# Recognition of a NifU N-terminal domain by a minibinder

The target was a NifU N-terminal domain-containing protein from Ecdysozoa, of a family involved in iron–sulfur cluster assembly. Its site comprised a largely nonpolar stretch of β-strands and a neighbouring helical surface rich in charged residues.

Target sequence: VVDHYENPRNVGSFDKKDKNVGTGLVGAPACGDVMKLQIRVDDNGKIIDAKFKTFGCGSAIASSSLATEWVKGKSLDDAGKIKNSDIAKELCLPPVKLHCSMLAEDAIKAALEDYKIKQQN

Starting binder, 63 residues: PPPVVFNPYNKSPERRLRYEGMARLLEALIERVEAEGGSPDAERHLEFLREALREVREVIAEL

Here is the predicted structure of the unmutated complex.
């Protein structure tokens, strides 16, 4: 948690209009966390880059940071298998912070869905 | 309750309520940060939140 909180990876953004970029924006009204996660996908369906911006606690930042690191290099299908429990276990999130890993999983899924919809249009 | 979700390329009309929910969350957060204001972190947070709100409102207008 501390490493990703103090040294977040992949902070930034891509142009959401880029055909190869999928964007997910998710928010948890109960806690006030907001995550934006973007993936860039090559012609073979491989995620070659990922970026995030997060408003929230350190656990939300760490979950986003880890999520962007884990999706890089994966196929769309493999990225979709990343679970909040994997993120929470890796970061050793306490029970009161588990929603941060859930939000990160949701952000990944939203970005994947966005990319897939964009390809169908 | 599930989190609110916004996908900029999902412009189905049934998403309106969800996207309006996201907009309301962002508006509330912007107001909170503005009230607390005055730090460099606050300005960076406002930049992110306002950009996100603009993007959500743009899609809502297209539904």
């Amino acid at each position: 948690v501390v490493d990703h909180y103090e040294n977040p990876r992949n902070v930034g953004s891509f142009d959401k209009k880029d055909k190869n970029v999928g964007t997910g924006l998710v928010g948890a009204p109960a806690c006030g966390d907001v995550m934006k996660l973007q993936i860039r996908v090559d012609d073979n369906g491989k995620i070659i880059d990922a970026k995030f911006k997060t408003f929230g606690c350190g656990s939300a930042i760490a979950s986003s940071s880890l999520a962007t690191e884990w999706v890089k290099g994966k196929s769309l299908d493999d990225a979709g298998k990343i679970k909040n429990s994997d993120i929470a276990k890796e970061l050793c999130l306490p029970p009161v912070k588990l929603h941060c890993s859930m939000l990160a999983e949701d952000a990944i899924k939203a970005a994947l869905e966005d990319y897939k919809i964009k390809q169908q249009n | 309750p599930p989190p609110v979700v916004f996908n900029p390329y999902n412009k189905s009309p049934e998403r309106r309520l969800r996207y309006e929910g996201m907009a309301r969350l962002l508006e509330a957060l912007i107001e909170r940060v503005e009230a607390e204001g005055g730090s460099p972190d606050a300005e960076r947070h406002l930049e992110f939140l306002r950009e996100a709100l603009r993007e959500v409102r743009e899609v809502i207008a297209e539904l």

The binder paired a short strand with target Leu25 to Gly27, ran the following loop past target Asp114, and laid two helices over target Leu25, Val34 and Phe55. All structures and outcomes here were computed, and none was measured in an assay. Each mutant was made from, and compared with, the working design, meaning the best up to that point.

## 1. Leu26Phe + Leu29Gln

The predicted effect of Leu26Phe + Leu29Gln on binding was a large reduction. In the binder's first helix, Leu26 had rested on target Val34, and Leu29 on target Gly32 and Phe55. The mutant could not be placed reliably. Extra bulk or a polar amide may have spoiled this nonpolar fit, but their effects were not separated.

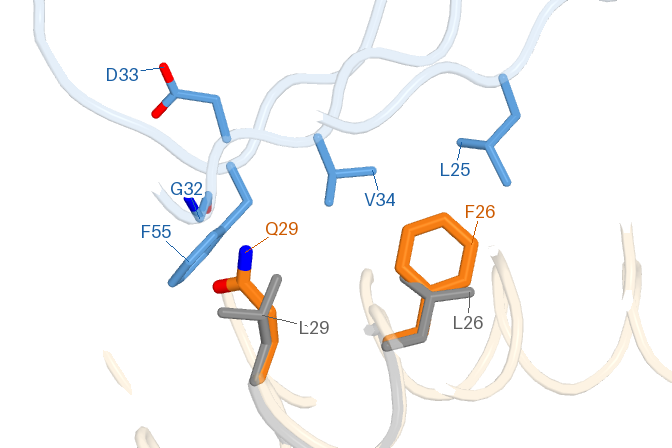
Leu26Phe + Leu29Gln overlaid on the earlier pose, with old side chains in gray, new ones in orange, and target Gly32, Val34 and Phe55 in blue. Dashes in these pictures mark polar contacts in a single prediction; the text follows the consensus of the predictions, so the two can differ.

## 2. Leu26Arg

With Leu26Arg, the complex was predicted to form far less readily. Leucine had covered target Val34, whereas arginine yielded no dependable binding geometry. Valine offers nothing to offset the cost of burying a charge, which probably explained the loss.

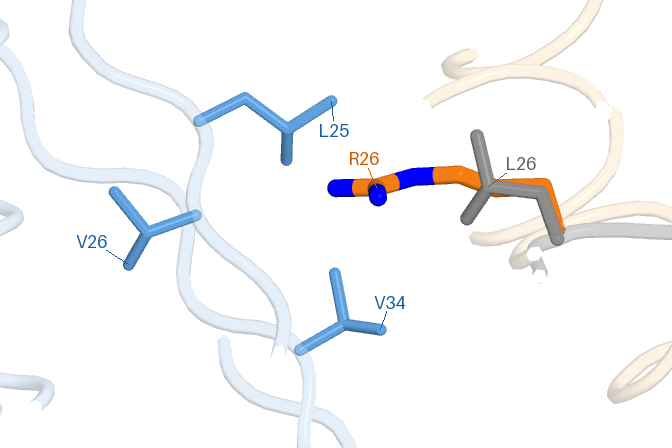
Leu26Arg overlaid on the earlier pose, near target Leu25, Val26 and Val34.

## 3. Val5Glu

Val5Glu made the binder's predicted hold on the target weaker. Val5, in the binder's strand, had lain against target Val26, but glutamate found no lasting partner. The binder shifted, losing the backbone hydrogen bonds from Val4 to target Gly27 and from Phe6 to target Leu25. New contacts, including a salt bridge from binder Arg18 to target Glu113, did not compensate. Valine, which favors strands, plausibly held the pairing in place.

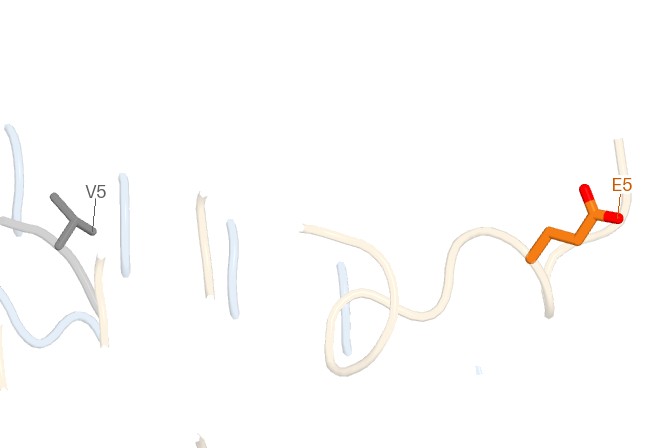
Val5Glu, with the earlier binder superimposed on the mutant's pose.

## 4. Val33Thr + Phe48His

Between the working design and the Val33Thr + Phe48His mutant, the better predicted binder was the working design, by far. Binder Val33 had touched target Phe55, while Phe48, in the second helix, had nestled among target Val34, Lys36, Lys53, Thr54 and Phe55. No trustworthy model of the mutant complex emerged. Both replacements roughly preserved shape while adding polarity, suggesting that at least one position needed to stay nonpolar.

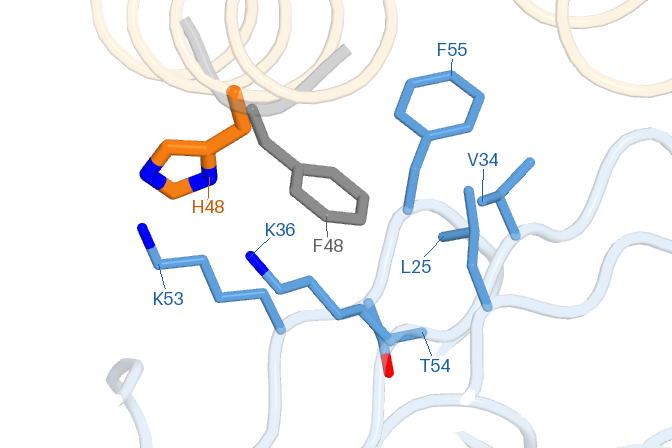
Phe48His overlaid on the earlier pose, among target Val34, Lys36, Lys53 and Phe55.

## 5. Leu26Ala + Glu55Gln

Leu26Ala + Glu55Gln was expected to leave the binder attached far less tightly. Binder Leu26 had contacted target Val34, and binder Glu55 had lain against target Lys16; the mutant's placement was uncertain. Alanine may have left a cavity, and glutamine removed a charge complementary to the lysine. Either or both could have been responsible.

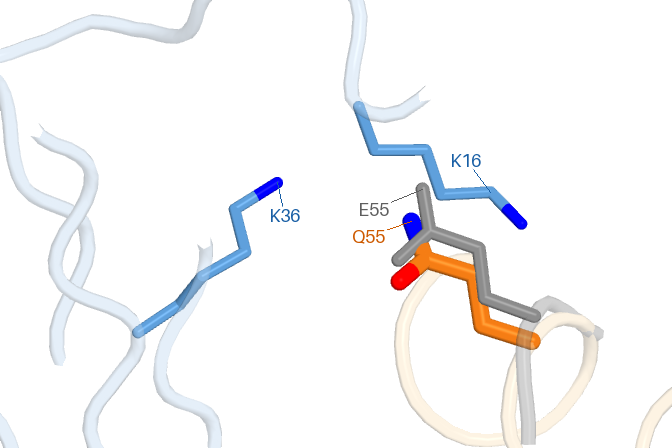
Glu55Gln beside target Lys16 and Lys36.

## 6. Phe48Arg

Judged against the working design, Phe48Arg brought a large reduction in computed binding. The ring had fitted between target Val34 and Phe55, flanked by target Lys36 and Lys53, and with arginine no convincing arrangement was found. The mutation probably sacrificed nonpolar packing while bringing like charges together.

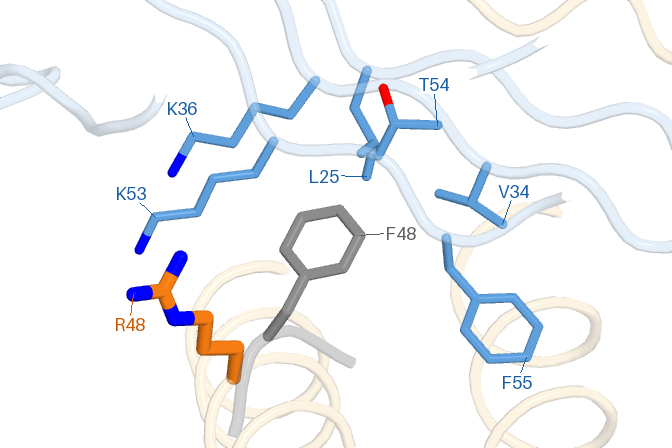
Phe48Arg overlaid on the earlier pose, with target Val34, Lys36, Lys53 and Phe55.

## 7. Phe48Lys

Upon the Phe48Lys mutation, the modelled complex formed far less readily. Again the binder could not be positioned with confidence. Lysine's flexible hydrocarbon stem was apparently no substitute for a flat ring against target Val34 and Phe55, and its charge would have faced the target's own lysines.

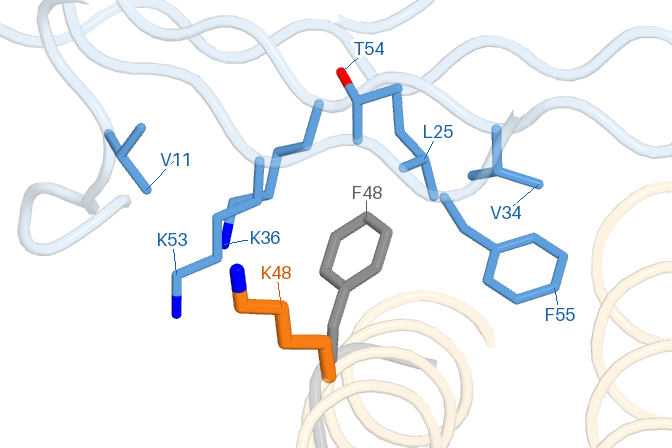
Phe48Lys overlaid on the earlier pose, with target Val34, Lys36, Lys53 and Phe55.

## 8. Val4Pro + Phe6Trp

Val4Pro + Phe6Trp made the design a worse predicted binder. The original residues had hydrogen-bonded through their backbones to target Gly27 and Leu25. In the shifted mutant, Pro4 had no stable contact, Trp6 only grazed target Gln120, and Val5 left target Val26. Proline lacks the amide hydrogen used in strand pairing, and tryptophan may have been too large, although neither was tested alone.

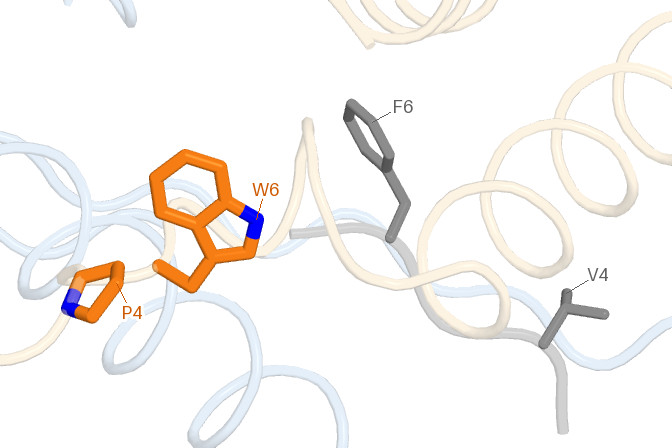
Val4Pro + Phe6Trp, with the earlier binder superimposed on the mutant's pose.

## 9. Tyr9Asn

Of the working design and the Tyr9Asn mutant, the mutant was predicted to bind better. In the binder's loop, Tyr9 had made a backbone hydrogen bond to target Asp114 and leaned on that residue and target Lys118. Asparagine preserved these contacts and added a side-chain hydrogen bond to Asp114. Its short amide seemed better matched to this charged surface, and the mutation was carried forward.

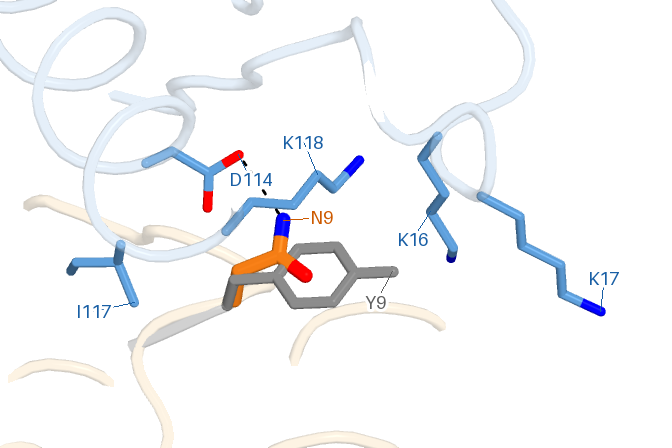
Tyr9Asn beside target Asp114, Ile117 and Lys118.

## 10. Val4Phe

Val4Phe was expected to leave the binder holding the target more tightly. The backbone hydrogen bond to target Gly27 survived, while packing moved from that glycine to target Pro29. Elsewhere, binder Pro3 met target Leu103, binder Met22 reached target Gly27, and binder Glu58 formed a salt bridge with target Lys16, although binder Leu25 left target Val34. Aromatic rings stack well on proline, which may have contributed along with these adjustments. Phe4 joined the working design.

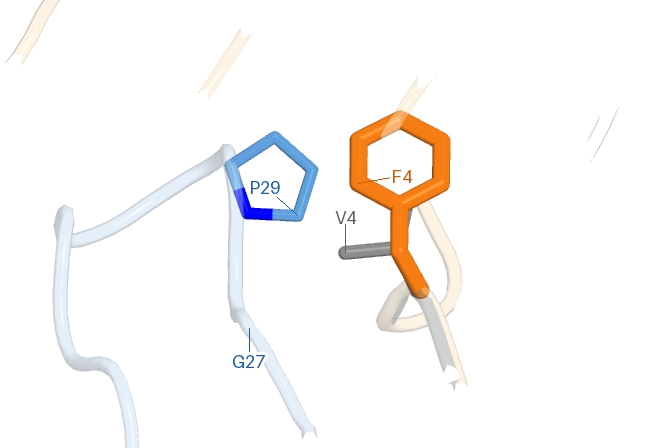
Val4Phe beside target Gly27 and Pro29.

## 11. Arg18Gln + Pro40Glu

The computed effect of Arg18Gln + Pro40Glu on binding was an improvement. These positions, in the binder's first and second helices respectively, made no persistent target contact before or after, so the contacts did not explain the gain. A change in helix stability or overall charge was conceivable. Both mutations were kept.

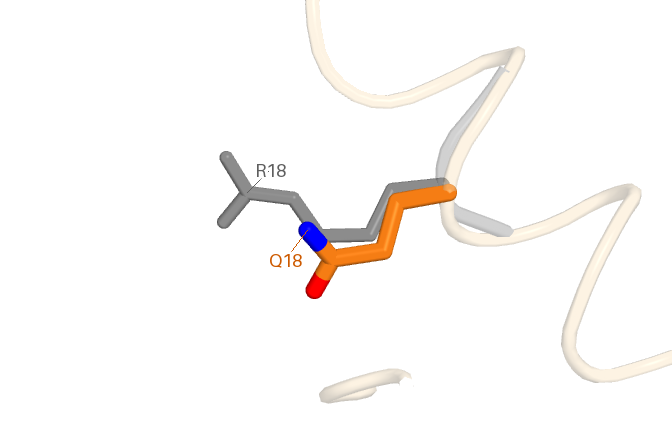
Arg18Gln, with no target residue near enough to be drawn.

## 12. Phe4Glu

With Phe4Glu, the complex was predicted to form less readily. Glutamate retained the backbone bond to target Gly27 and still touched target Pro29. However, binder Pro1 lost Pro29 and binder Met22 lost Gly27, while binder Pro8 gained target Asp114. A charged side chain was presumably a poorer cover for proline than an aromatic ring, and Phe4 stayed.

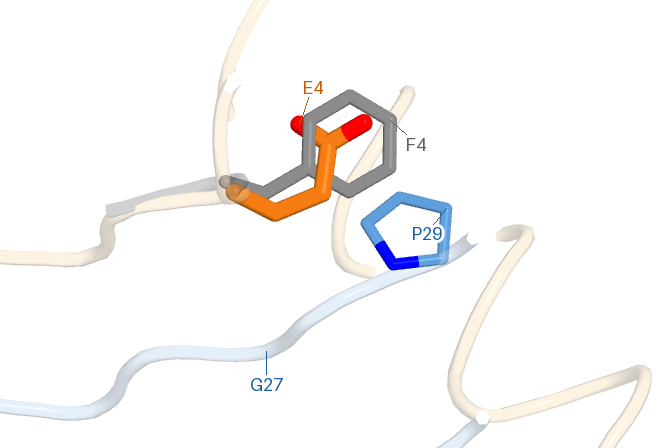
Phe4Glu beside target Gly27 and Pro29.

## 13. Asn9Tyr

The reversion Asn9Tyr made predicted binding worse. Tyrosine maintained the backbone bond and the packing at target Asp114 and Lys118, but gave up the side-chain hydrogen bond to Asp114. A new contact between binder Asn7 and target Ala110 did not make up for it. This supported the inference that the amide's bond mattered, and Asn9 was retained.

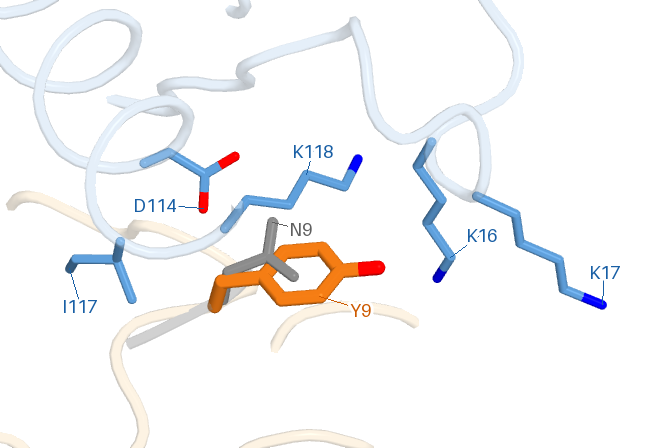
Asn9Tyr beside target Asp114, Ile117 and Lys118.

## 14. Pro8Trp

Between the working design and the Pro8Trp mutant, the predictions strongly favored the working design. Proline, in the binder's loop, had sat on target Thr23; tryptophan also spread over target Lys16, Gly24 and Leu25. Yet neighbouring Asn9 lost its backbone bond and packing with target Asp114 while gaining target Ile117, and binder Asn7 lost its hydrogen bond to the backbone of target Ala110. The bulky ring, or the loss of proline's rigidity, probably disturbed the loop.

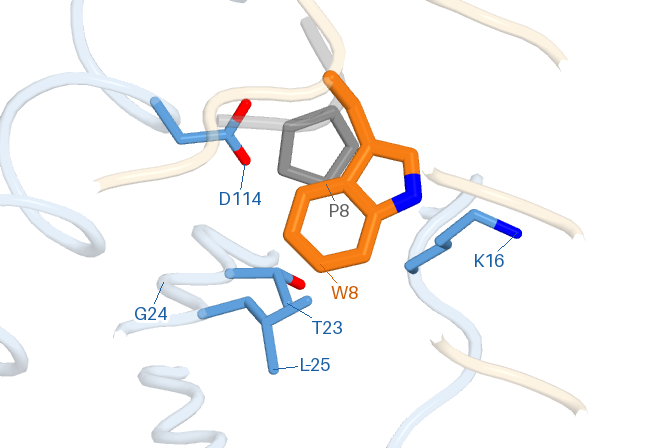
Pro8Trp with target Lys16, Thr23, Gly24, Leu25 and Asp114.

## 15. Pro1Ser + Ser39Gly

Pro1Ser + Ser39Gly was expected to leave the binder more tightly bound. At the binder's N-terminus, proline had lain against target Pro29 and Ala30, whereas serine merely brushed Pro29. Position 39, in the loop between the binder's helices, had no lasting target contact in either form. Glycine may have eased that turn, but the contacts offered no explanation. The pair was carried forward.

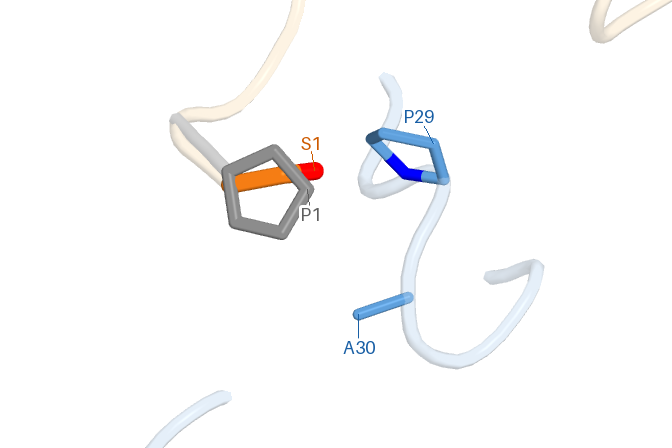
Pro1Ser beside target Pro29 and Ala30.

## 16. Ala52Ile

Relative to the working design, the modelled effect of Ala52Ile was a reduction in binding. At this position in the binder's second helix, both residues touched target Leu25, so the contacts revealed no cause. The larger, β-branched isoleucine may have crowded the interface or suited the helix less well. Alanine was kept.

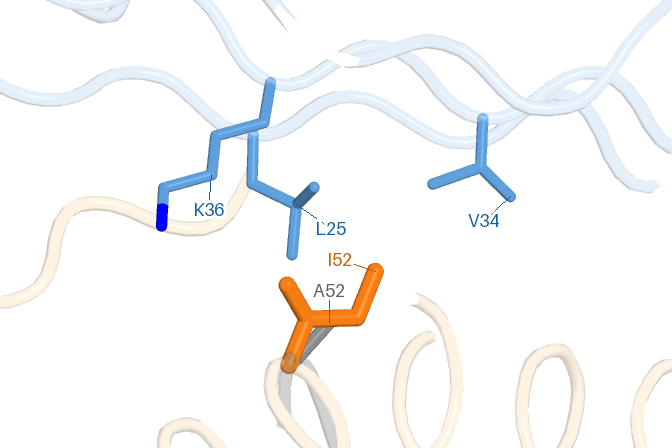
Ala52Ile near target Leu25, Val34 and Lys36.

## 17. Leu49Ile

Upon the Leu49Ile mutation, the complex was predicted to form about as readily as before. Both isomers met target Phe55 from the binder's second helix, suggesting that this contact tolerated a change in branching when size and nonpolar character were preserved. The working design retained leucine.

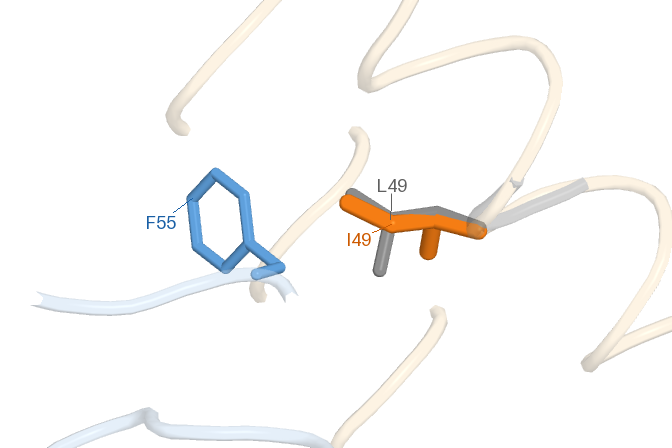
Leu49Ile beside target Phe55.

## The final design and the target's preferences

The best design was mutant 15, which carried Pro1Ser + Val4Phe + Tyr9Asn + Arg18Gln + Ser39Gly + Pro40Glu. It was predicted to bind far better than the starting binder, with a confidently modelled interface.

Final sequence: SPPFVFNPNNKSPERRLQYEGMARLLEALIERVEAEGGGEDAERHLEFLREALREVREVIAEL

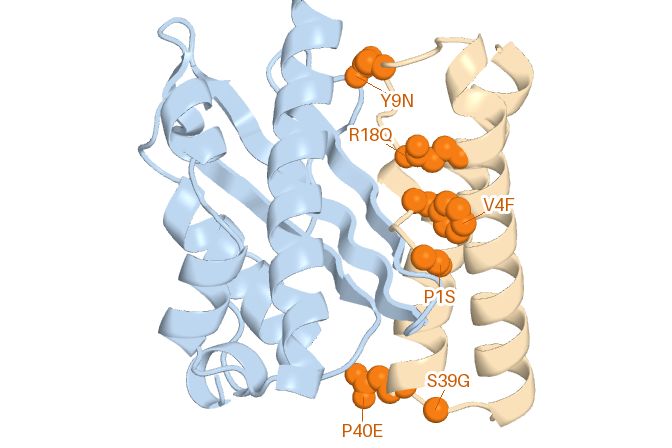
The whole final complex, with the target in pale blue, the binder in pale orange, and side chains that differ from the start as orange spheres.

Along the binder's strand, the predictions favored intact backbone pairing of positions 4 and 6 with target Gly27 and Leu25, an aromatic ring at 4 against target Pro29, and valine at 5 against target Val26. In the following loop, they favored proline at 8 and a short hydrogen-bonding amide at 9, facing target Asp114.

In the binder's helices, they favored a nonpolar face over target Leu25, Val34 and Phe55. The evidence was clearest for Phe48 and Leu26, since Leu29 and Val33 were changed only alongside other residues. Position 49 accepted leucine or isoleucine, while 52 did better with small alanine. Salt bridges bordered the final interface, from binder Arg15 to target Glu113 and from binder Glu55 and Glu58 to target Lys16, although their contributions were not isolated.

The changes to avoid, according to the predictions, were positive charge at binder positions 26 and 48, glutamate at 4 or 5, and added bulk at 8 or 52. Broader contact was not favored when it came at the expense of the loop's hydrogen bonds to the target.